# Fitting a minibinder to a predicted ATPase

A protein surface that mixes charged and oily groups poses a chemical problem: a binder must cover the hydrocarbon without stranding charges away from water. The target here, a predicted ATPase from Alphaproteobacteria (possibly just one domain), offers such a surface across several helices and loops. The binder has 68 residues and three helices.

Target sequence: MNRFVVISGCSGGGKSTLLAELAARGHAVVEEPGRRIVKEEVEGKGAALPWVDLAAFARRAIDMAIADRALAAANDGWTFFDRGLIDAATALEQATGETVAARLNASHPYHARVFMTPPWPEIYIGDAERRHSLNTAVAEYDRLTAAYPALGYEVIPLPKAPVGERADFVLDTLRMEG

Starting binder: METKEERREEVLEEFQEAYRRLLELYNSAENGDPADGAAASYMLSIATEYFKEENPEEWREFERELNQ

The two are predicted to dock like this:
């Protein structure tokens, strides 16, 4: 059984809080490549910031995700990845027209079940102008829920629940045969 | 030669300008190509999460401006 588990989803859905909870419970967690790249680029020349050059950003994220997997191979239990190789590879395909995601996935598979933080429309109630944030969250969720199943993964939406229940849900699901 | 703080402020301004530009493209392509929205969504998700953590007050002010 593949022990590399992707947790992905839209902005604002509680992904980082869930990963921190899983780490507090003693599981290995890998920080999102994109976050690390932005941090580096902000302190440097910025040539690979995603709003400057998405393709360069995505290529760096792919390389970093592959390196993260190699380091995680030493772990005995679950390793939870804050986004994965597929998030970046499919974005690269959309930006450039390259066909890379299937090949990279075949060489670097994750656990068959991917957990996704869904859009949370209830936090946008009564604010029509904040619909831009909801619309971009829905767009990213839709992108990911199309991309992962196209590569053979089962996407499992996380419940809209407190982080302890979310972590329980993830671990219970992984213990159950799917 | 810029300090790290001055560089961070420049990147925040560049992000805000890029964010507005992406929203304009997204809105103008509302009935257009969904791929433009999808490419923008990845960029916006990662950048937004970074700036909300690193510059929460500046992000809240920017968000208010977008909602006016």
């Amino acid at each position: 059984m593949n022990r590399f588990v992707v947790i992905s989803g839209c902005s604002g859905g509680g992904k980082s809080t869930l990963l921190a909870e899983l780490a507090a419970r003693g599981h290995a967690v890998v920080e999102e490549p994109g976050r690390r790249i932005v941090k580096e680029e902000v302190e440097g020349k910025g040539a690979a910031l995603p709003w400057v050059d998405l393709a360069a950003f995505a290529r760096r994220a792919i390389d970093m995700a592959i390196a993260d997997r190699a380091l995680a191979a030493a772990n005995d239990g679950w390793t939870f990845f804050d986004r994965g190789l597929i998030d970046a590879a499919t974005a690269l395909e959309q930006a450039t027209g390259e066909t890379v995601a299937a090949r990279l996935n075949a060489s670097h598979p994750y656990h068959a079940r991917v957990f996704m933080t869904p859009p949370w429309p209830e936090i946008y109630i009564g604010d029509a102008e904040r619909r831009h944030s909801l619309n971009t969250a829905v767009a990213e969720y839709d992108r990911l829920t199309a991309a992962y199943p196209a590569l053979g993964y089962e996407v499992i939406p996380l419940p809209k629940a407190p982080v302890g229940e979310r972590a329980d849900f993830v671990l219970d699901t992984l213990r159950m045969e799917g | 030669m810029e300090t790290k703080e001055e560089r961070r402020e420049e990147v925040l301004e560049e992000f805000q300008e890029a964010y507005r530009r992406l929203l304009e493209l997204y809105n103008s392509a509302e009935n257009g190509d969904p791929a433009d929205g999808a490419a923008a969504s990845y960029m916006l998700s990662i950048a937004t999460e970074y700036f909300k953590e690193e510059n929460p007050e500046e992000w809240r002010e920017f968000e208010r401006e977008l909602n006016q």

All structures and changes in binding here come from computation, not experiment. Each candidate applies several edits to the template, the best binder so far, so an outcome belongs to the whole set.

## Candidate 1

After editing serine 41 to glutamate, phenylalanine 51 to isoleucine and asparagine 67 to alanine, how does the binder compare with the template?

Result: It is predicted to bind worse, and the template stays. The binder's Ser41 hydrogen-bonds to target Glu140. Its replacement gains a salt bridge to target Arg143 but puts a negative charge beside Glu140. Ile51 loses the phenyl ring's contact with target Trp51, while Ala67 still meets target Glu129. Repulsion and lost packing are both plausible costs.

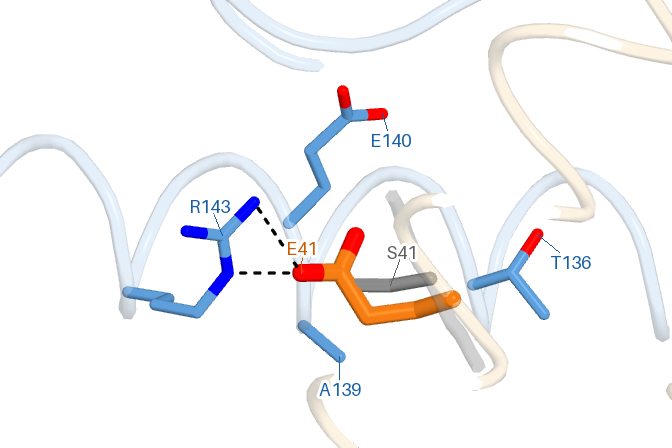
Serine 41 to glutamate near target Glu140 and Arg143, with the old side chain gray, the new one orange and target residues blue. These views use one predicted model apiece and draw its polar contacts as dashes; the text follows the consensus of the predictions, so the two can differ.

## Candidate 2

Would alanine 38 to glutamate, isoleucine 46 to tyrosine and phenylalanine 51 to valine be a gain or a loss?

Result: A predicted loss, with no reliable placement on the target. In the template, Ala38 rests against target Arg143, Ile46 against target Gly34 and Phe57, and Phe51 against target Trp51. The larger glutamate and tyrosine may crowd their sites, while valine may fall short of the tryptophan.

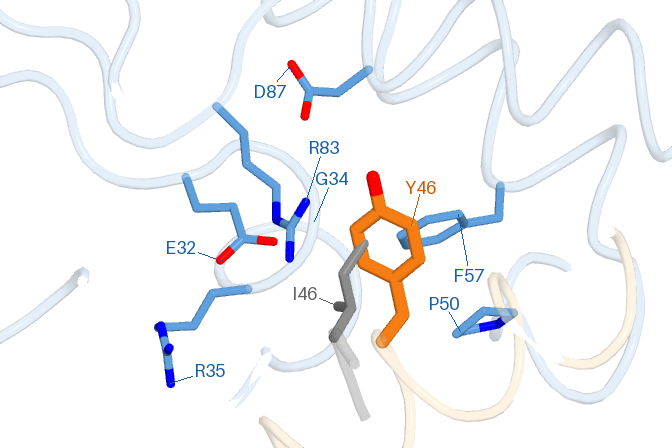
Isoleucine 46 to tyrosine, with target Gly34, Pro50 and Phe57.

## Candidate 3

Which bin fits valine 11 to leucine, tyrosine 50 to aspartate and asparagine 67 to arginine: stronger, weaker or unchanged?

Result: Much weaker, by prediction, and the pose is uncertain. The template's Val11 touches target Val42 and Trp51, and its Asn67 touches target Glu129. Its Tyr50 covers target Val38, Lys39 and Val42. Replacing that broad ring with a short, charged group is a likely cost, since aspartate suits valine neighbours poorly.

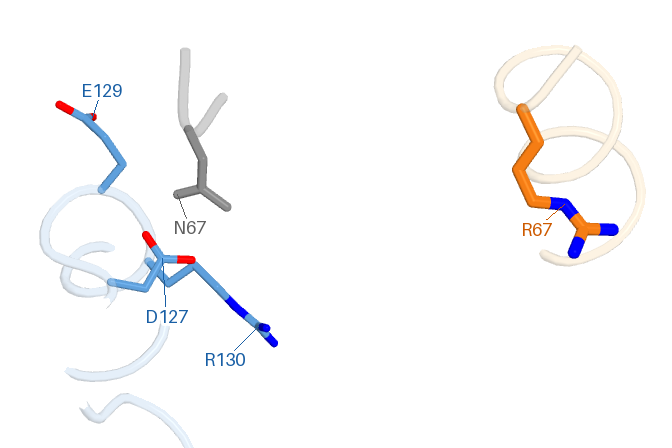
Asparagine 67 to arginine, overlaid on the template's pose near target Asp127, Glu129 and Arg130.

## Candidate 4

Do alanine 18 to valine, leucine 23 to histidine and tyrosine 42 to glutamine strengthen, weaken or preserve binding?

Result: They roughly preserve it, by this estimate, and the template stays. The binder's Tyr42 fills a pocket lined by target Leu54, Phe57, Asp87, Ala88, Ala91 and Arg143. Gln42 instead meets target Arg83 and Glu140 and hydrogen-bonds to Arg143. Val18 keeps contact with target Trp51, but His23 lets go of target His132. The pose shifts and the binder's Met43 reaches target Phe57, which may offset the missing ring.

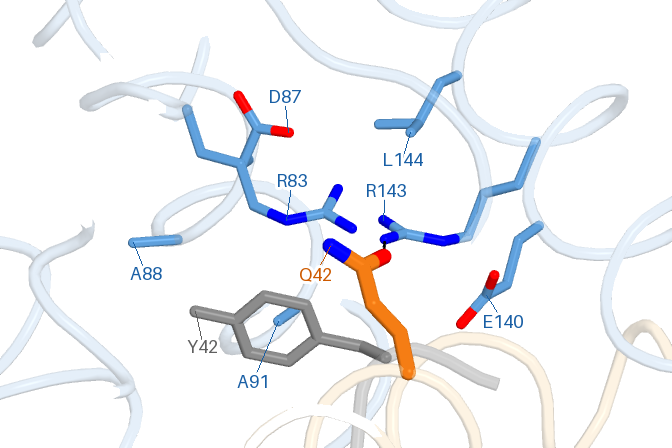
Tyrosine 42 to glutamine, with target Arg83, Glu140 and Arg143.

## Candidate 5

Do tyrosine 19 to tryptophan, alanine 38 to methionine and methionine 43 to leucine compromise binding?

Result: Yes, the prediction is worse, with no dependable pose. The template's Tyr19 only grazes target Ser133, but its Met43 lies against target Pro50 and Leu54. Branched leucine may fit there less well than flexible methionine, and Met38 may be too bulky beside target Arg143.

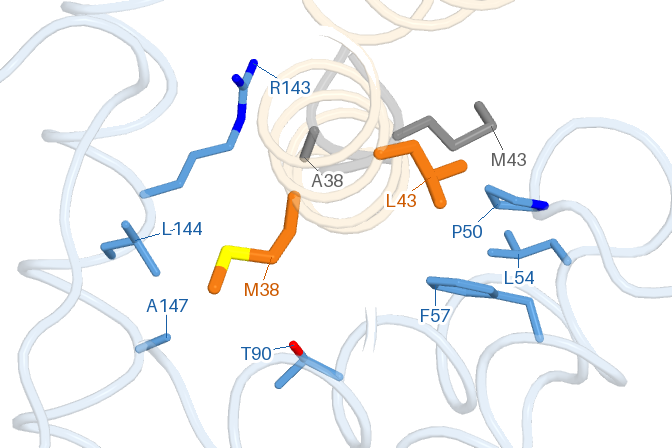
Methionine 43 to leucine and alanine 38 to methionine, with target Pro50, Leu54 and Arg143.

## Candidate 6

Would tyrosine 42 to phenylalanine, methionine 43 to alanine and alanine 47 to methionine make the binder better?

Result: Probably not; it looks worse, and its modelled position is unreliable. Phe42 retains a ring for the pocket, and Met47 adds bulk where alanine touches target Trp51. Ala43 removes most of the side chain covering target Pro50 and Leu54, making it a reasonable suspect.

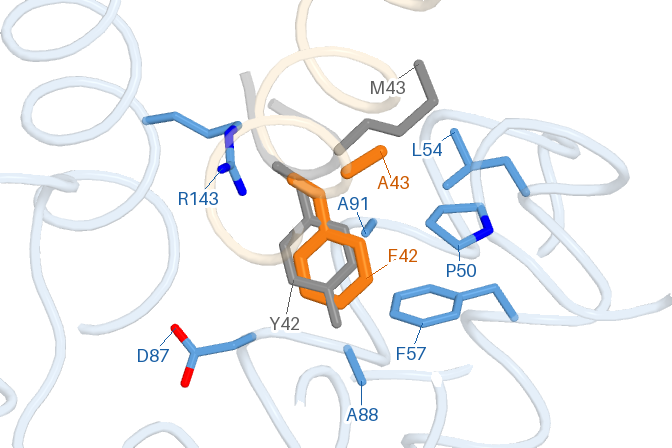
Tyrosine 42 to phenylalanine and methionine 43 to alanine, with target Pro50, Leu54 and Phe57.

## Candidate 7

With phenylalanine 15 to leucine, tyrosine 26 to valine, asparagine 27 to glutamate and tyrosine 42 to phenylalanine, how does binding compare?

Result: It is predicted to improve, and this candidate becomes the template. Leu15 maintains contact with target Trp51, while Val26 gives up target Asn135. Glu27 turns a glancing contact with target His132 into a salt bridge with target Arg131. Phe42 sits against target Leu54, Phe57, Ala91 and Arg143, so the pocket appears not to need a hydroxyl. That suggests the trouble in candidate 6 involves its other edits.

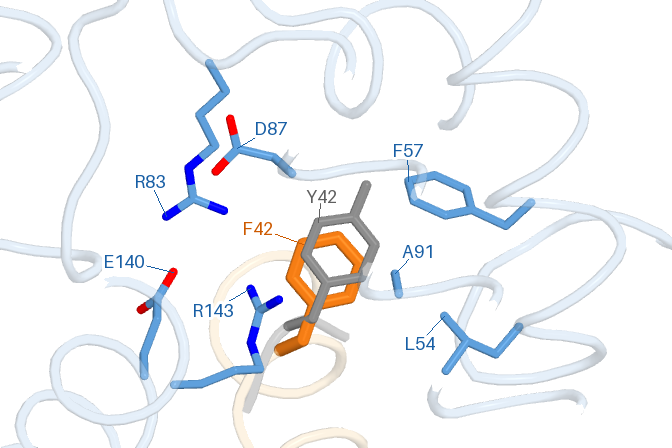
Tyrosine 42 to phenylalanine, with target Leu54, Phe57, Ala91 and Arg143.

## Candidate 8

Are leucine 22 to isoleucine, glutamate 30 to methionine, leucine 66 to lysine and asparagine 67 to serine a gain or a loss?

Result: A large predicted loss, leaving the placement in doubt. Of the replaced residues, only Leu66 makes firm contact, against target His132. Lysine there would bring positive charge to an arginine-bearing stretch of the target, but the contacts hardly explain so large a drop.

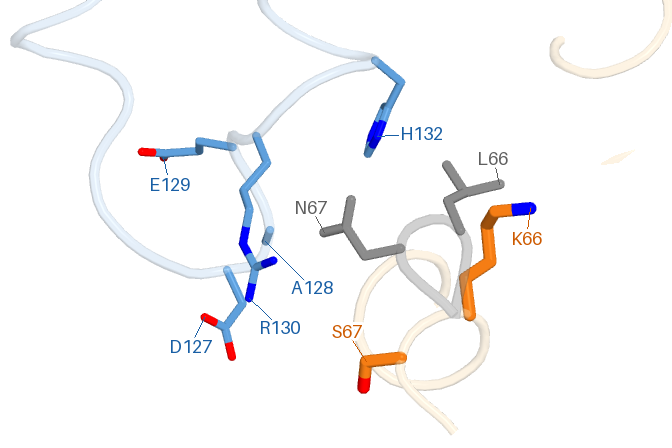
Leucine 66 to lysine and asparagine 67 to serine, overlaid on the template's pose near target Glu129, Arg130 and His132.

## Candidate 9

Where do leucine 15 to isoleucine, alanine 38 to glutamate and leucine 44 to phenylalanine belong: stronger, weaker or unchanged?

Result: Far weaker in the prediction, with no trustworthy pose. The template's Leu15 leans on target Trp51, its Leu44 brushes target Thr136, and its Ala38 skims target Gln94 and Arg143. Glutamate might seem a natural partner for that arginine, yet every candidate enlarging position 38 has fared worse, suggesting limited room.

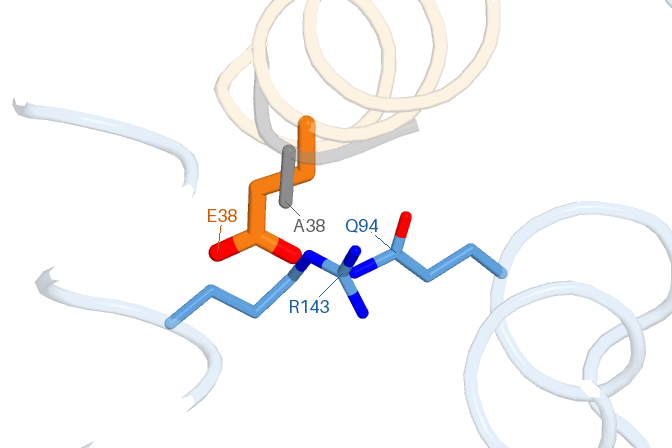
Alanine 38 to glutamate, with target Gln94 and Arg143.

## Candidate 10

What is the best estimate for alanine 38 to glycine, serine 45 to valine and alanine 47 to methionine: strengthened, weakened or preserved binding?

Result: Strengthened, by this estimate, and all three edits enter the template. Val45 trades a hydrogen bond to target Glu140 for packing against that residue and target Ser11, while the binder's Ser41 regains its own bond to Glu140. Met47 offers target Trp51 a longer nonpolar side chain. Gly38 makes only light contact but may allow a closer approach, as the neighbouring Ala39 backbone now bonds to target Gln94.

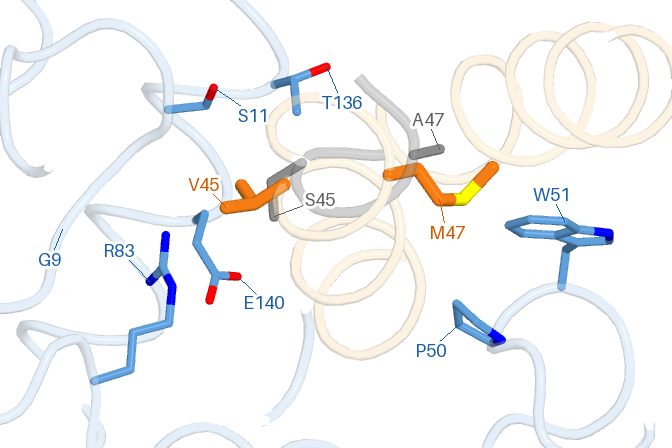
Serine 45 to valine and alanine 47 to methionine, with target Ser11, Trp51 and Glu140.

## Candidate 11

Is binding compromised by alanine 18 to glutamine, isoleucine 46 to aspartate and asparagine 67 to tyrosine?

Result: Yes, severely according to the prediction, and no convincing pose emerges. The template's Ala18 touches target Trp51 and its Ile46 touches target Gly34 and Phe57, while Asn67 makes only faint contacts. Burying aspartate on a nonpolar patch is probably costly. Together with candidate 2, this suggests that position 46 prefers a medium-sized hydrocarbon.

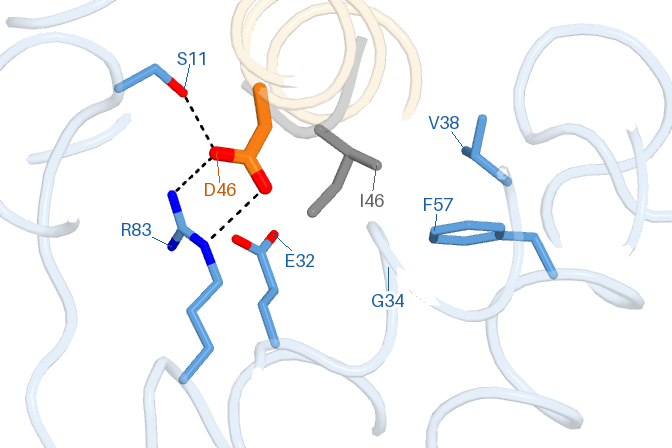
Isoleucine 46 to aspartate, with target Glu32, Gly34 and Phe57.

## Candidate 12

Would leucine 23 to valine, valine 26 to isoleucine and glutamate 63 to leucine improve the binder?

Result: Probably not; predicted binding is worse. The shorter Val23 scarcely reaches target His132, and Ile26 remains marginal beside target Ala139. Leu63 rests on target Glu129 but cannot reproduce glutamate's hydrogen bond to target Ser133. These small losses may add up.

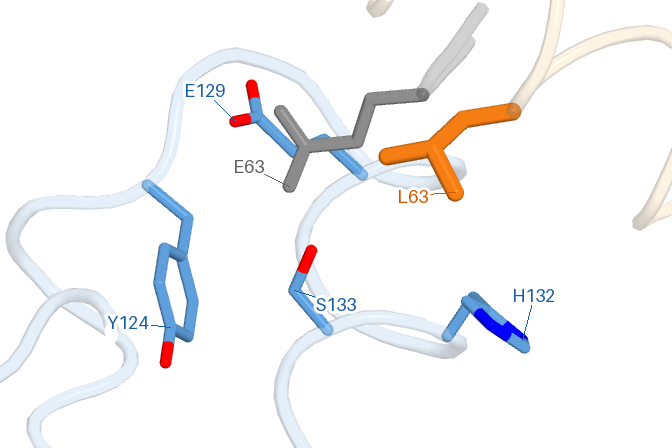
Glutamate 63 to leucine, with target Glu129, His132 and Ser133.

## Candidate 13

Following proline 34 to lysine, threonine 48 to serine and glutamate 63 to glutamine, how does the binder compare?

Result: It is expected to bind comparably, so the template stays. Position 34 has no lasting contact either way, and Ser48 touches target Ser11 more lightly than threonine does. Gln63 also loses the bond to target Ser133, but new hydrogen bonds may compensate: binder Trp59 to target Glu129, and binder Asn67 to target His132 and the Ala128 backbone.

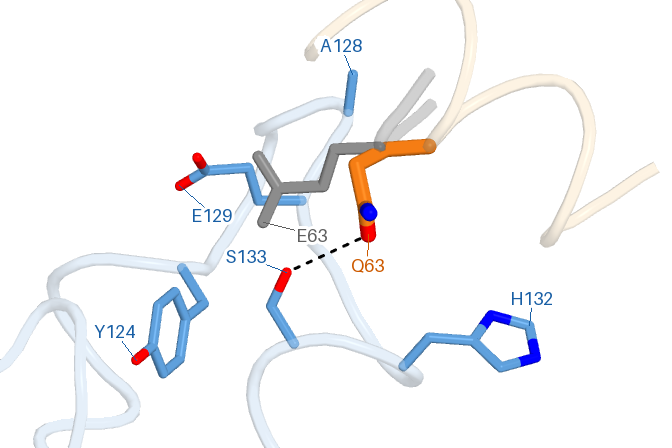
Glutamate 63 to glutamine, with target Ala128, Glu129, His132 and Ser133.

## Candidate 14

Would tyrosine 19 to histidine, valine 26 to alanine and phenylalanine 42 to serine bring a gain or a loss?

Result: A large computed loss, without a credible pose. The template's Tyr19 and Val26 contribute little contact, so emptying the pocket beside target Leu54 and Phe57 is the likeliest cause. Glutamine is tolerated at position 42 in candidate 4, but serine may be too short to find alternative partners.

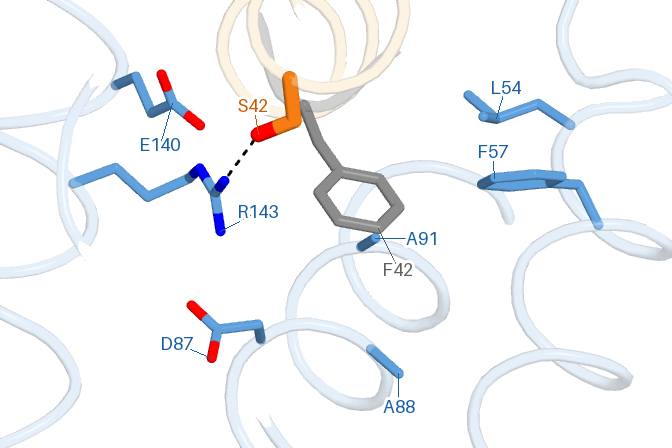
Phenylalanine 42 to serine, with target Leu54, Phe57, Ala91 and Arg143.

## Candidate 15

Which bin takes alanine 35 to aspartate, glycine 37 to arginine and threonine 48 to serine: stronger, weaker or unchanged?

Result: Stronger, as predicted, making this the new template. Asp35 settles against target Gln94, and Ser48 hydrogen-bonds to target Ser11. The binder's Glu27 also gains a bond to target Asn135. Arg37 has no steady partner, though replacing glycine may stabilize its helix. Ser48 also appears in candidate 13 without this bond or an overall gain, so its value may depend on context.

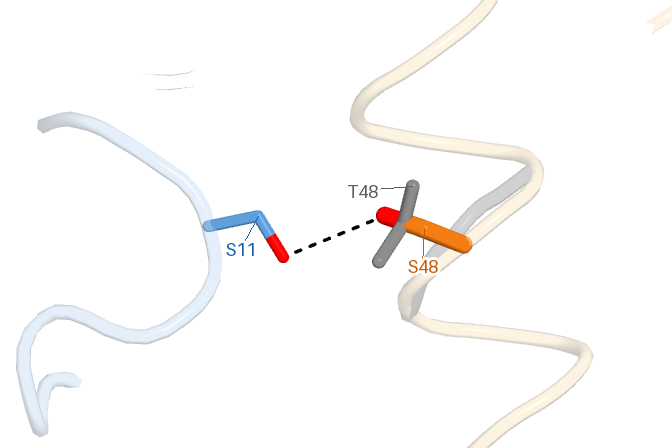
Threonine 48 to serine, with target Ser11.

## Candidate 16

Do leucine 15 to phenylalanine, glutamate 27 to glutamine and glutamate 53 to aspartate strengthen, weaken or preserve binding?

Result: They weaken it, by this estimate. Gln27 loses glutamate's hydrogen bonds to target His132 and Asn135, perhaps because a neutral amide is a poorer acceptor. Asp53 keeps the salt bridge to target Arg35 but no longer lies along it. Phe15 still meets target Trp51, although the binder's Val11 loses that contact.

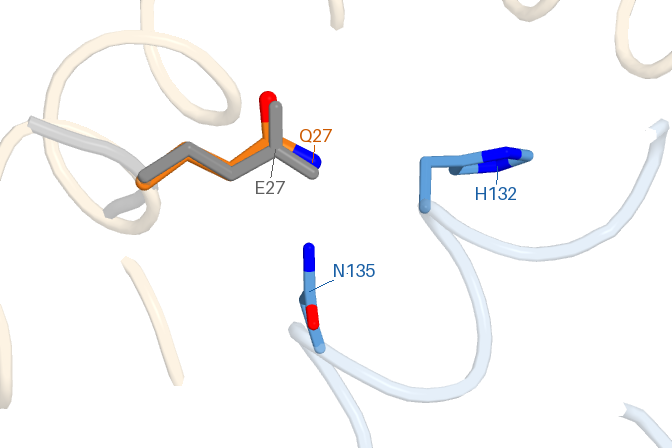
Glutamate 27 to glutamine, with target His132 and Asn135.

## Candidate 17

Do leucine 23 to isoleucine, asparagine 31 to lysine and proline 34 to lysine compromise binding?

Result: No, predicted binding matches the template, which stays. Ile23 preserves the contact with target His132. Lys31 finds no stable partner and Lys34 merely brushes target Gln94, so the interface changes little.

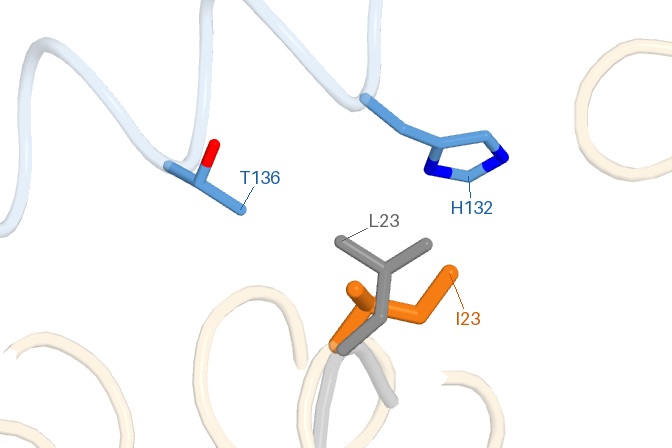
Leucine 23 to isoleucine, with target His132 and Thr136.

## The resulting design

Candidate 15 is the overall best, carrying the edits of candidates 7, 10 and 15. It is predicted to bind far better than the starting design, with a confidently modelled interface.

Final binder: METKEERREEVLEELQEAYRRLLELVESAENGDPDDRGAASFMLVIMSEYFKEENPEEWREFERELNQ

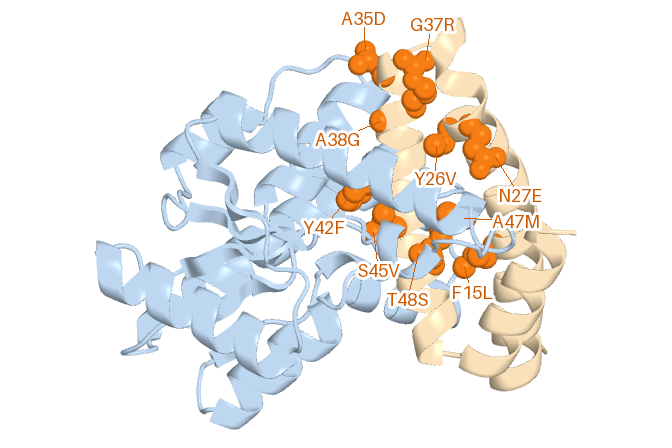
The final complex, with the target pale blue, the binder pale orange and side chains that differ from the start as orange spheres.

## What this target wants

The predictions favor a largely nonpolar core on the binder's second helix: Phe42 in the pocket at target Leu54 and Phe57, Met43 over target Pro50 and Leu54, Ile46 against target Gly34 and Phe57, and Tyr50 across target Val38 and Val42. Target Trp51 is best served by nonpolar binder side chains at 11, 15, 18 and 47, and target His132 by leucine or isoleucine at 23.

Around this core, they favor matched polar partners. The binder's Glu27 bonds to target His132 and Asn135, its Ser41 to target Glu140, and its Ser48 to target Ser11. Its Glu49, Glu53 and Glu63 pair with target Lys15, Arg35 and Arg130, respectively.

Because edits come in groups, the cautions are inferences. The predictions argue against bulk at binder position 38, negative charge at 41, 46 or 50, very small side chains at 42 or 43, and loss of the ring at 51.